Q: How can a small protein hold a surface that mixes backbone groups needing hydrogen bonds with greasy side chains and scattered charges? That is the problem posed by this site on benzoquinone methyltransferase from Actinomycetes.

Target sequence: MADASSFTGYDGRFDTIVDSTLFHSMPVESREGYLQSIVRAAAPGASYFVLVFDRAAIPEGPINAVTEDELRAAVSKYWIIDEIKPARLYARFPAGFAGMPALLDIREEPNGLQSIGGWLLSAHLG

Starting minibinder: MPELLEVLLNRADPEAVRRLLRFMRRNDGRDAVYERLRRAGAVVYRGRDPVTGRYRYLFLVRRRR

Structure prediction before any mutation:
């Protein structure tokens, strides 16, 4: 798969689809093509999960983080949403990175990690 | 984390997925997890996030029959 936001060739193949931090890293205008591609690849009764940055935690910059409402509006066009819950996204952020947007919900974690606020969405097809 | 992978392959429930994602985020870049998913028949897109330096993923998994 060369482009996660626009692919074919897997019609009805997959029972579980998991997005770990990809959703916020594509252009907003690519979200429809991405959601259409994955739902086309989904088997009946498939599950879909998304881990994504919260817009409240990253209010500006090149990362296309989402509010709960924005995430719900995009995903509900194609999936039956079971829940959207707050979640923590763990990473090591580069120290002193001048291009990094302001991070409003960063926490220090053990072993030199930080975490930042996000959403974990769970959904399925009927 | 063979038990978490087994859950994805046989049944997916939100708690098992949450634990798998936490494990992967804490162990980002470890080839063994990526290769185990590929060997289990998952299609995996993996890219590096230029802002965080961590991997970002899309997994598409067919349940065992």
């Amino acid at each position: 798969m060369a482009d996660a936001s626009s692919f074919t060739g897997y019609d009805g193949r997959f029972d579980t689809i998991v997005d770990s931090t990809l959703f916020h890293s594509m252009p907003v205008e690519s979200r429809e093509g991405y959601l259409q591609s994955i739902v086309r690849a989904a088997a009946p009764g498939a599950s879909y999960f998304v881990l994504v940055f919260d817009r409240a935690a990253i209010p500006e910059g090149p990362i296309n983080a989402v509010t709960e409402d924005e995430l719900r509006a995009a995903v509900s066009k194609y999936w039956i949403i079971d829940e959207i819950k707050p979640a923590r996204l763990y990473a090591r952020f580069p120290a002193g990175f001048a291009g990094m947007p302001a991070l409003l919900d960063i926490r220090e974690e053990p072993n030199g990690l930080q975490s930042i606020g996000g959403w974990l969405l769970s959904a399925h097809l009927g | 984390m063979p038990e978490l992978l087994e859950v994805l392959l046989n049944r997916a429930d939100p708690e098992a997925v949450r634990r798998l994602l936490r494990f992967m985020r804490r162990n980002d870049g470890r080839d063994a997890v990526y290769e185990r998913l590929r060997r289990a028949g998952a299609v995996v897109y993996r890219g590096r996030d230029p802002v965080t330096g961590r991997y970002r993923y899309l997994f598409l998994v067919r349940r065992r029959r």

A: The 65-residue binder pairs its second strand with the target's backbone from D15 to S20, while its second helix lies against target V18, F49 and L51. All structures and binding effects here are computed, so they are plausible estimates rather than measurements.

Q: Each step changes the best design so far. What happens to the starting binder with A12R and D13Y?

A: Computed binding goes down sharply. Both loop residues originally just graze target F49, with A12 also near target T16. The variant cannot be placed reliably; larger side chains may crowd the loop, but neither substitution can be singled out.

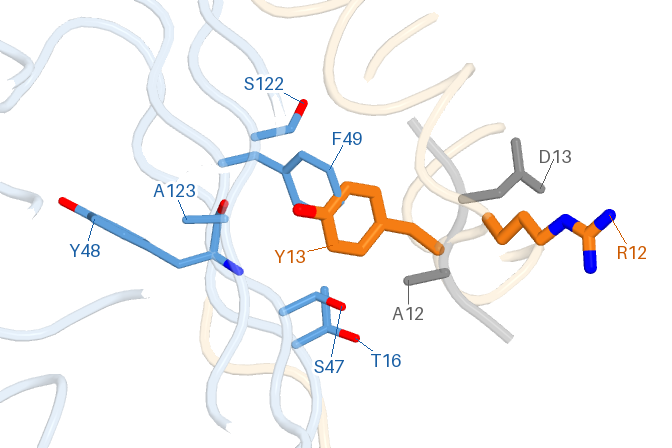
Binder A12R and D13Y are overlaid on the earlier pose near target T16 and F49, with old side chains gray, new ones orange and target residues blue. The close-ups each come from a single predicted structure, whose polar contacts are dashed; the discussion ignores those that don't recur across predictions.

Q: What about R56H, in the second strand?

A: Computed binding holds about level. Like arginine, histidine lies against target L22 and S25 and hydrogen-bonds to S25, and it also touches target T21. It seems to do much the same job, and the design keeps R56.

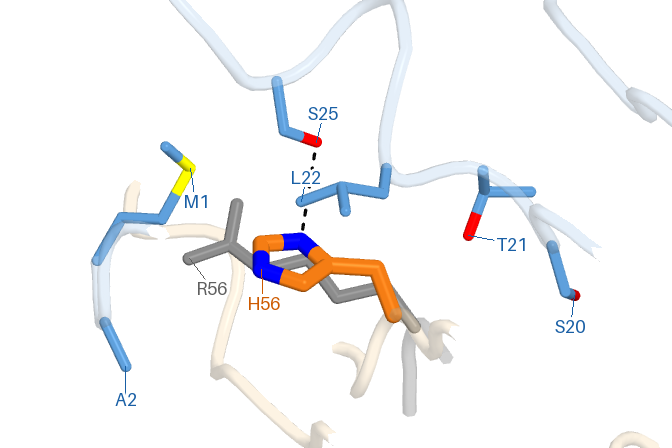
Binder R56H is shown with target T21, L22 and S25.

Q: And R62Y, in the loop after that strand?

A: This step sends computed binding far down. R62 hydrogen-bonds to the backbone of target R13, despite their like charges. Tyrosine would remove that repulsion, yet no dependable pose emerges, so the hydrogen bond may matter more.

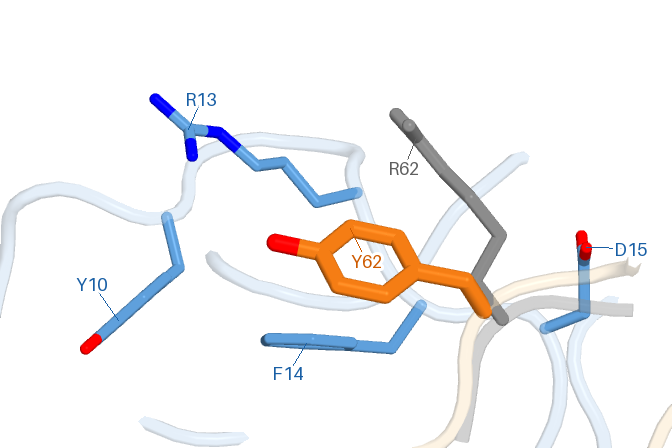
Binder R62Y appears beside target R13, F14 and D15.

Q: How do L58R and F59V fare in the second strand?

A: Down goes computed binding, by a wide margin. L58 rests on target D19 and Y34, while F59 covers target V18 and pairs with its backbone. The new arrangement is uncertain, but burying a charge or shrinking the hydrophobic cover could each be costly.

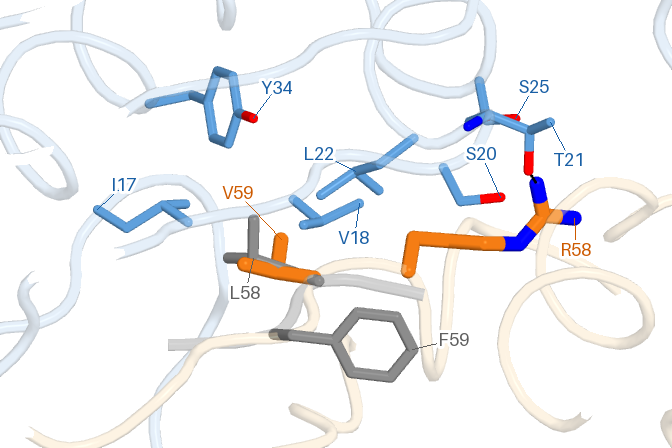
Binder L58R and F59V are drawn with target V18, L22 and Y34.

Q: What comes of L60F with R62H?

A: Computed binding drops steeply, with no reliable pose. Binder L60 sits against target F14 and I17, where a rigid ring may not fit. Histidine may also lose R62's hydrogen bond to target R13, and the two effects cannot be separated.

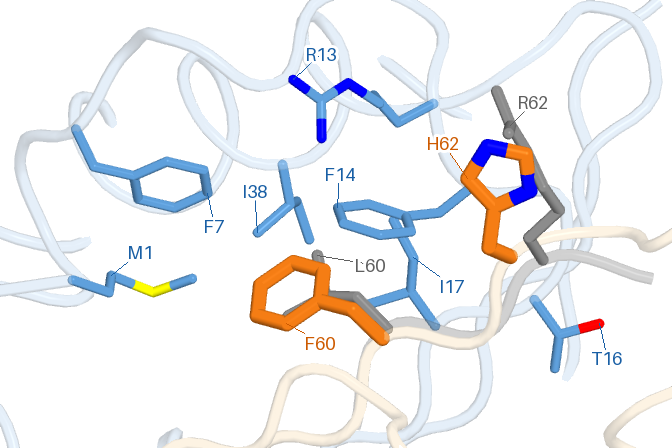
Binder L60F and R62H are shown near target R13, F14 and I17.

Q: Suppose the step is V17I with Y57N?

A: Computed binding goes a long way down. V17, in the binder's second helix, touches target V18 and F49; Y57, in the strand, lies on target S20 and pairs with its backbone. The variant has no convincing placement. Asparagine offers less surface and favors strands less, which might contribute.

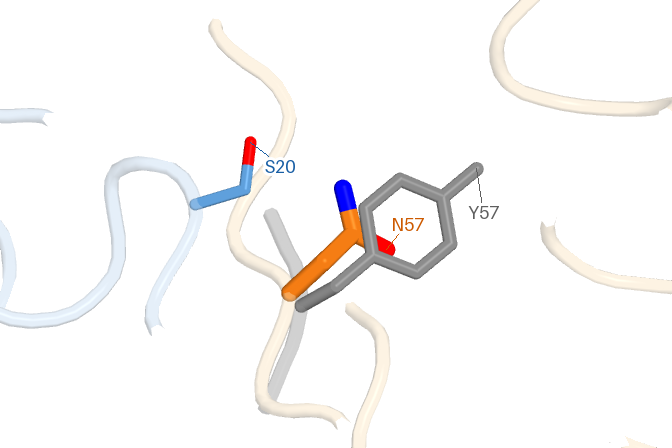
Binder Y57N appears with target S20.

Q: What do R25L and V43D do?

A: Computed binding goes up, and both substitutions carry forward. At the end of the second helix, R25's hydrogen bond to the backbone of target Y90 gives way to one between the two backbones. In the first strand, D43 keeps valine's contact with target F14 but loses Y10. Binder R30 also gains contact with target T21. This step alone cannot divide the credit.

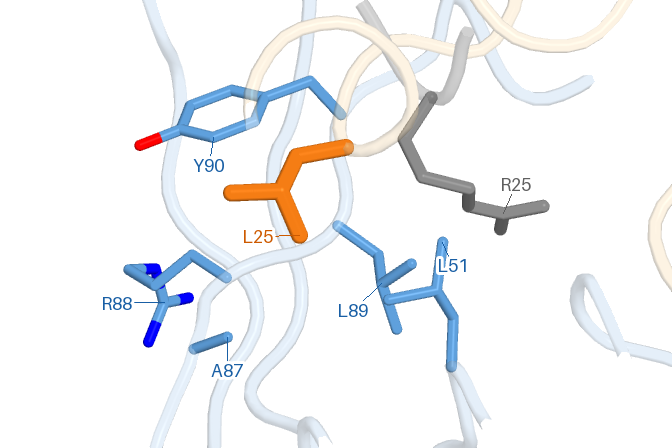
Binder R25L is shown near target A87 and Y90, with the old binder overlaid on the new pose.

Q: From there, what about L58M and L60W?

A: They take computed binding far down, leaving no trustworthy pose. L58 contacts target D19 and Y34, and L60 contacts target M1, F14 and I17. Both replacements are hydrophobic, which suggests that shape and size matter along this strand.

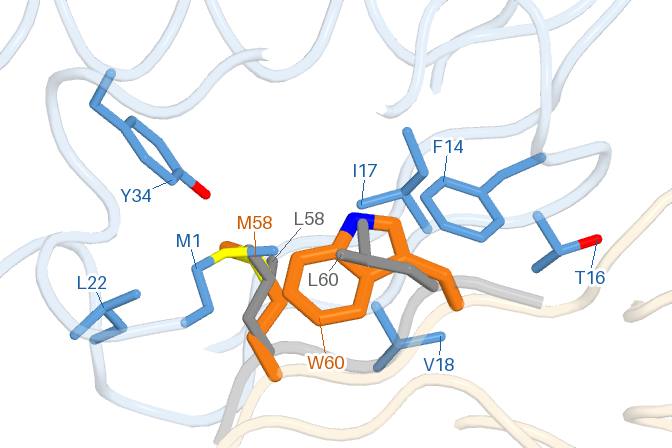
Binder L58M and L60W are drawn among target M1, F14, I17 and Y34.

Q: And L25M together with L58N?

A: Computed binding falls heavily, and the complex is poorly defined. Methionine could in principle keep L25's backbone bond to target Y90. Asparagine puts a polar amide where leucine meets target Y34, a plausible but unisolated cause.

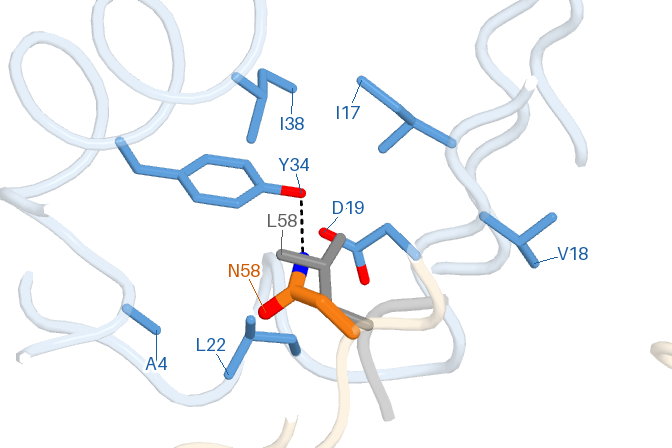
Binder L58N appears near target D19, L22 and Y34.

Q: What if tyrosine goes in twice, as R11Y and L25Y?

A: Computed binding is down substantially. Loop residue R11 hydrogen-bonds to the backbone of target G45, whereas Y11 merely brushes target T16. Y25 reaches target S20, L51 and Y90, but binder positions 25 and 27 both lose their backbone bonds to Y90. The new contacts apparently do not compensate.

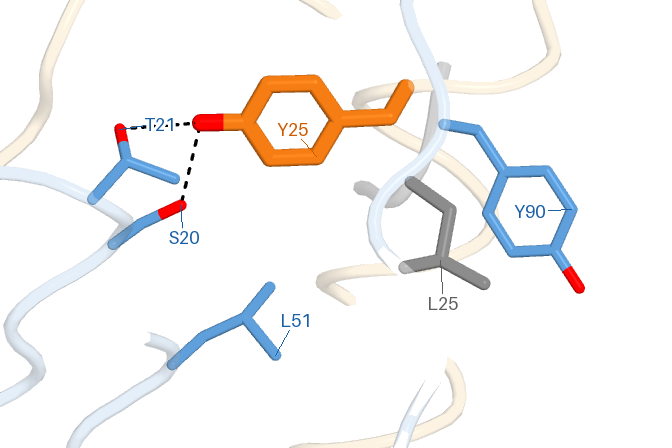
Binder L25Y is shown with target S20, L51 and Y90, with the old binder overlaid on the new pose.

Q: What does V17I do alone?

A: Up goes computed binding, and I17 joins L25 and D43 in the best design so far. Valine and isoleucine both touch target F49, so the extra carbon may simply fit more snugly. This casts suspicion on Y57N in the earlier pair, although the background differs.

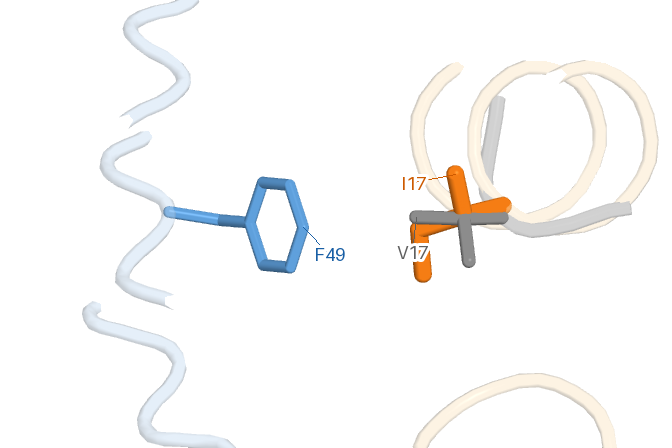
Binder V17I appears beside target F49.

Q: How about R56L?

A: Computed binding goes down markedly. Leucine retains contact with target L22 but gives up both packing and hydrogen bonding with target S25. Binder R30 also lets go of target T21 and Y90. Since histidine preserves the S25 bond, a polar group seems useful here.

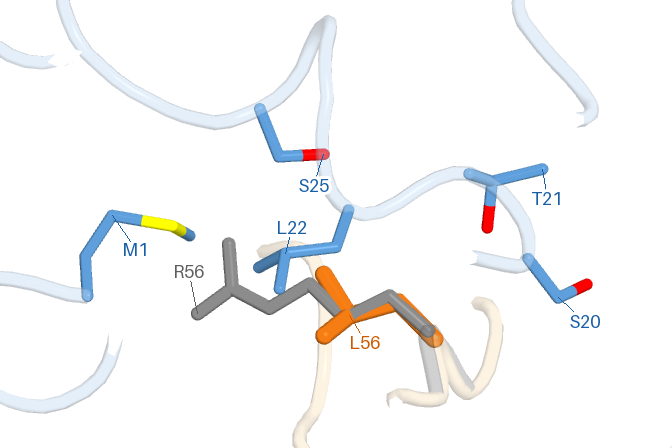
Binder R56L is drawn with target L22 and S25.

Q: What happens if L25R restores the original arginine?

A: It pushes computed binding far down. Arginine keeps leucine's contact with target A87 and its backbone bond to Y90, and adds packing on L51, L89 and Y90. However, binder R30 loses its bond to Y90, and binder V51 and R54 lose contact with target F97 and A91, respectively. Leucine may suit this position because it leaves those neighbors undisturbed.

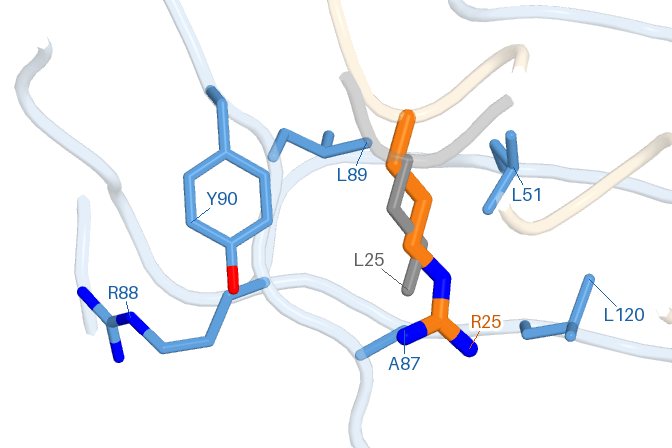
Binder L25R is shown among target L51, A87, L89 and Y90.

Q: And R22E combined with L25R?

A: The pair brings computed binding sharply down. Binder position 22, in the second helix, has no persistent target contact either way. R25 adds a hydrogen bond to the backbone of target R88, but the bonds from binder R30 to target Y90 and binder Y55 to target T21 disappear.

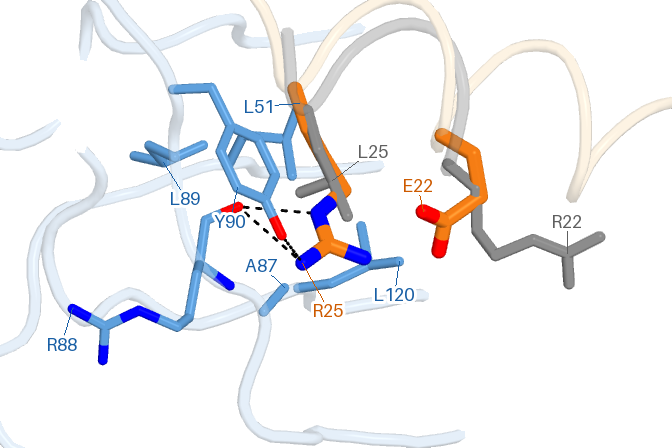
Binder R22E and L25R appear with target A87, R88, L89 and Y90.

Q: What about R30I, in the third helix?

A: Computed binding goes down a great deal. Arginine lies along target T21 and hydrogen-bonds to the backbone of target Y90, while isoleucine only skims target S20. Both reach and a hydrogen-bonding tip appear to count.

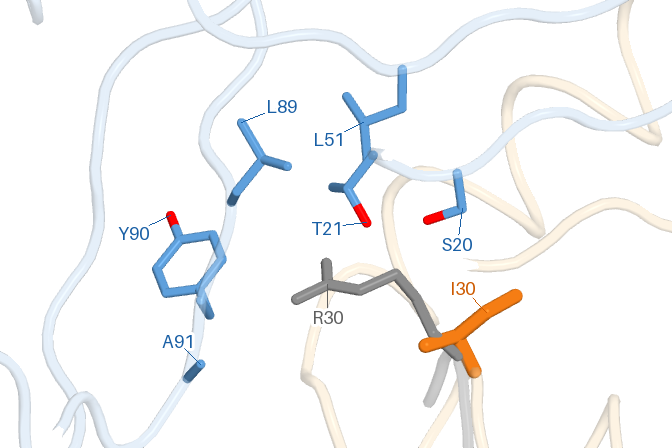
Binder R30I is drawn near target S20, T21 and Y90.

Q: How does L25R do with R56H?

A: Computed binding ends up far lower. H56 keeps the bond to target S25, and R25 trades target A87 for packing on L51 and Y90. Binder N27 and R30 both lose their bonds to Y90, which may explain the decline.

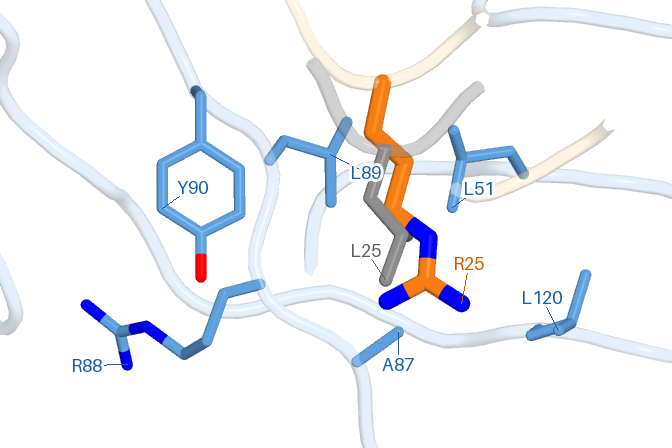
Binder L25R is shown beside target L51, A87 and Y90.

Q: And R22E by itself?

A: Computed binding plunges, and no reliable pose remains. R22 has no lasting contact with the target, so contacts do not explain this. Reversing the charge might disturb the binder's own structure or its wider electrostatics.

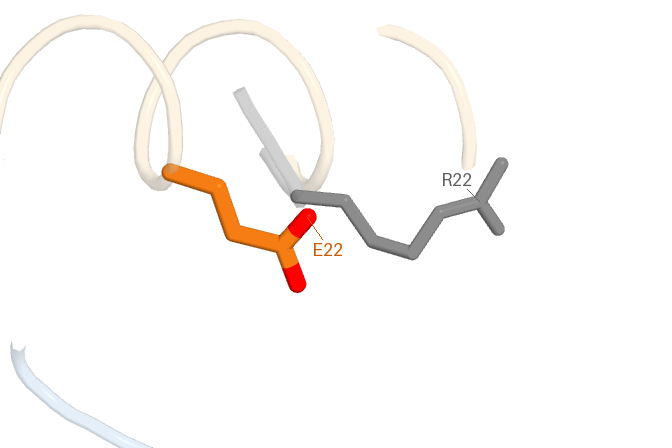
Binder R22E is shown with no target residue close enough to draw.

Q: What follows from A12S with R56H?

A: Computed binding goes down strongly. Neither residue at binder position 12 steadily touches the target, and H56 still bonds to target S25. Yet binder M24 leaves target V18, and binder R30 leaves target T21 and Y90. Either substitution could be responsible, since histidine's earlier neutrality belongs to a different background.

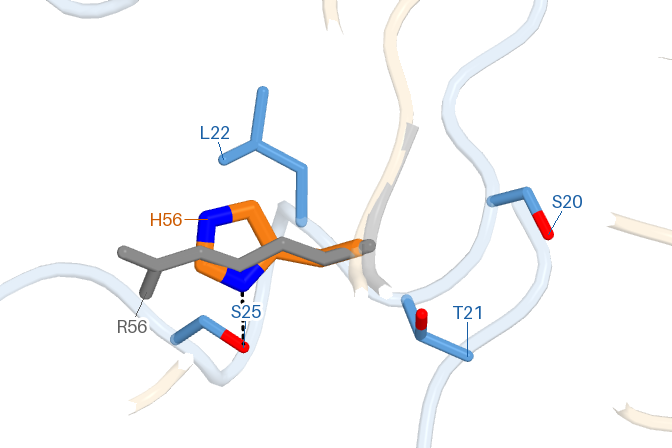
Binder R56H appears near target T21, L22 and S25.

Q: What about L25R with V51A?

A: That sends computed binding steeply down, with no dependable placement. Binder loop residue V51 nestles against target P62, I63 and F97, which alanine would cover less well. L25R is already costly alone, so alanine's share is unknown.

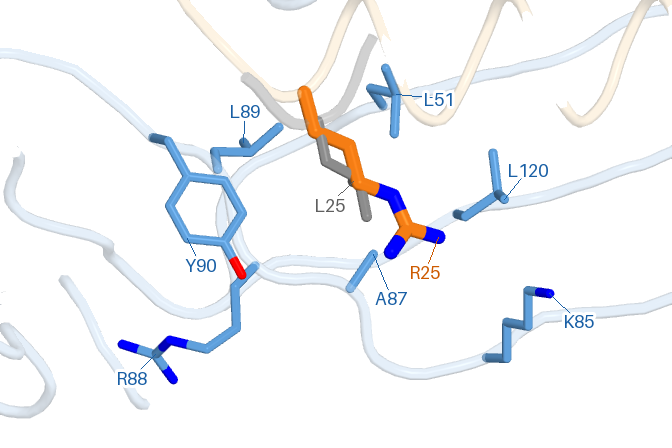
Binder L25R is drawn with target L51, A87, L89 and Y90.

Q: Which design comes out best overall?

A: The one carrying V17I, R25L and V43D. Its computed binding is far above the start's, and its interface is confidently predicted.

Final sequence: MPELLEVLLNRADPEAIRRLLRFMLRNDGRDAVYERLRRAGADVYRGRDPVTGRYRYLFLVRRRR

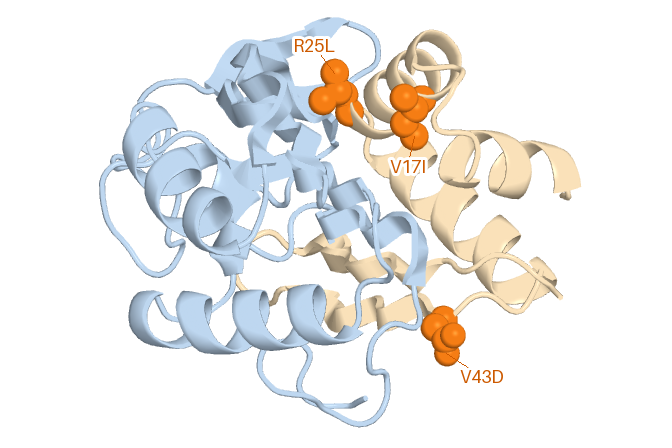
The whole final complex shows the target in pale blue and the binder in pale orange, with side chains changed from the start as orange spheres.

Q: So what does this target want from a binder?

A: The predictions favor a strand whose positions 57, 59 and 61 pair with the target's backbone, with aromatics retained at 57 and 59 and leucines at 58 and 60. Those side-chain preferences are tentative, because they come from paired substitutions. On the binder's second helix, they favor medium-sized hydrophobic residues: I17 against target F49, and L25 against target A87. D43 accompanies them, with its own contribution unknown.

Around that core, they favor hydrogen-bonding side chains at binder position 56, facing target S25, and at position 30, where arginine reaches the backbone of target Y90. Losing that Y90 bond repeatedly accompanies lower computed binding. They disfavor arginine at binder position 25, isoleucine at 30, leucine at 56, tyrosine at 62 and glutamate at 22. Extra contacts at one position seem to be a poor trade when they cost hydrogen bonds nearby.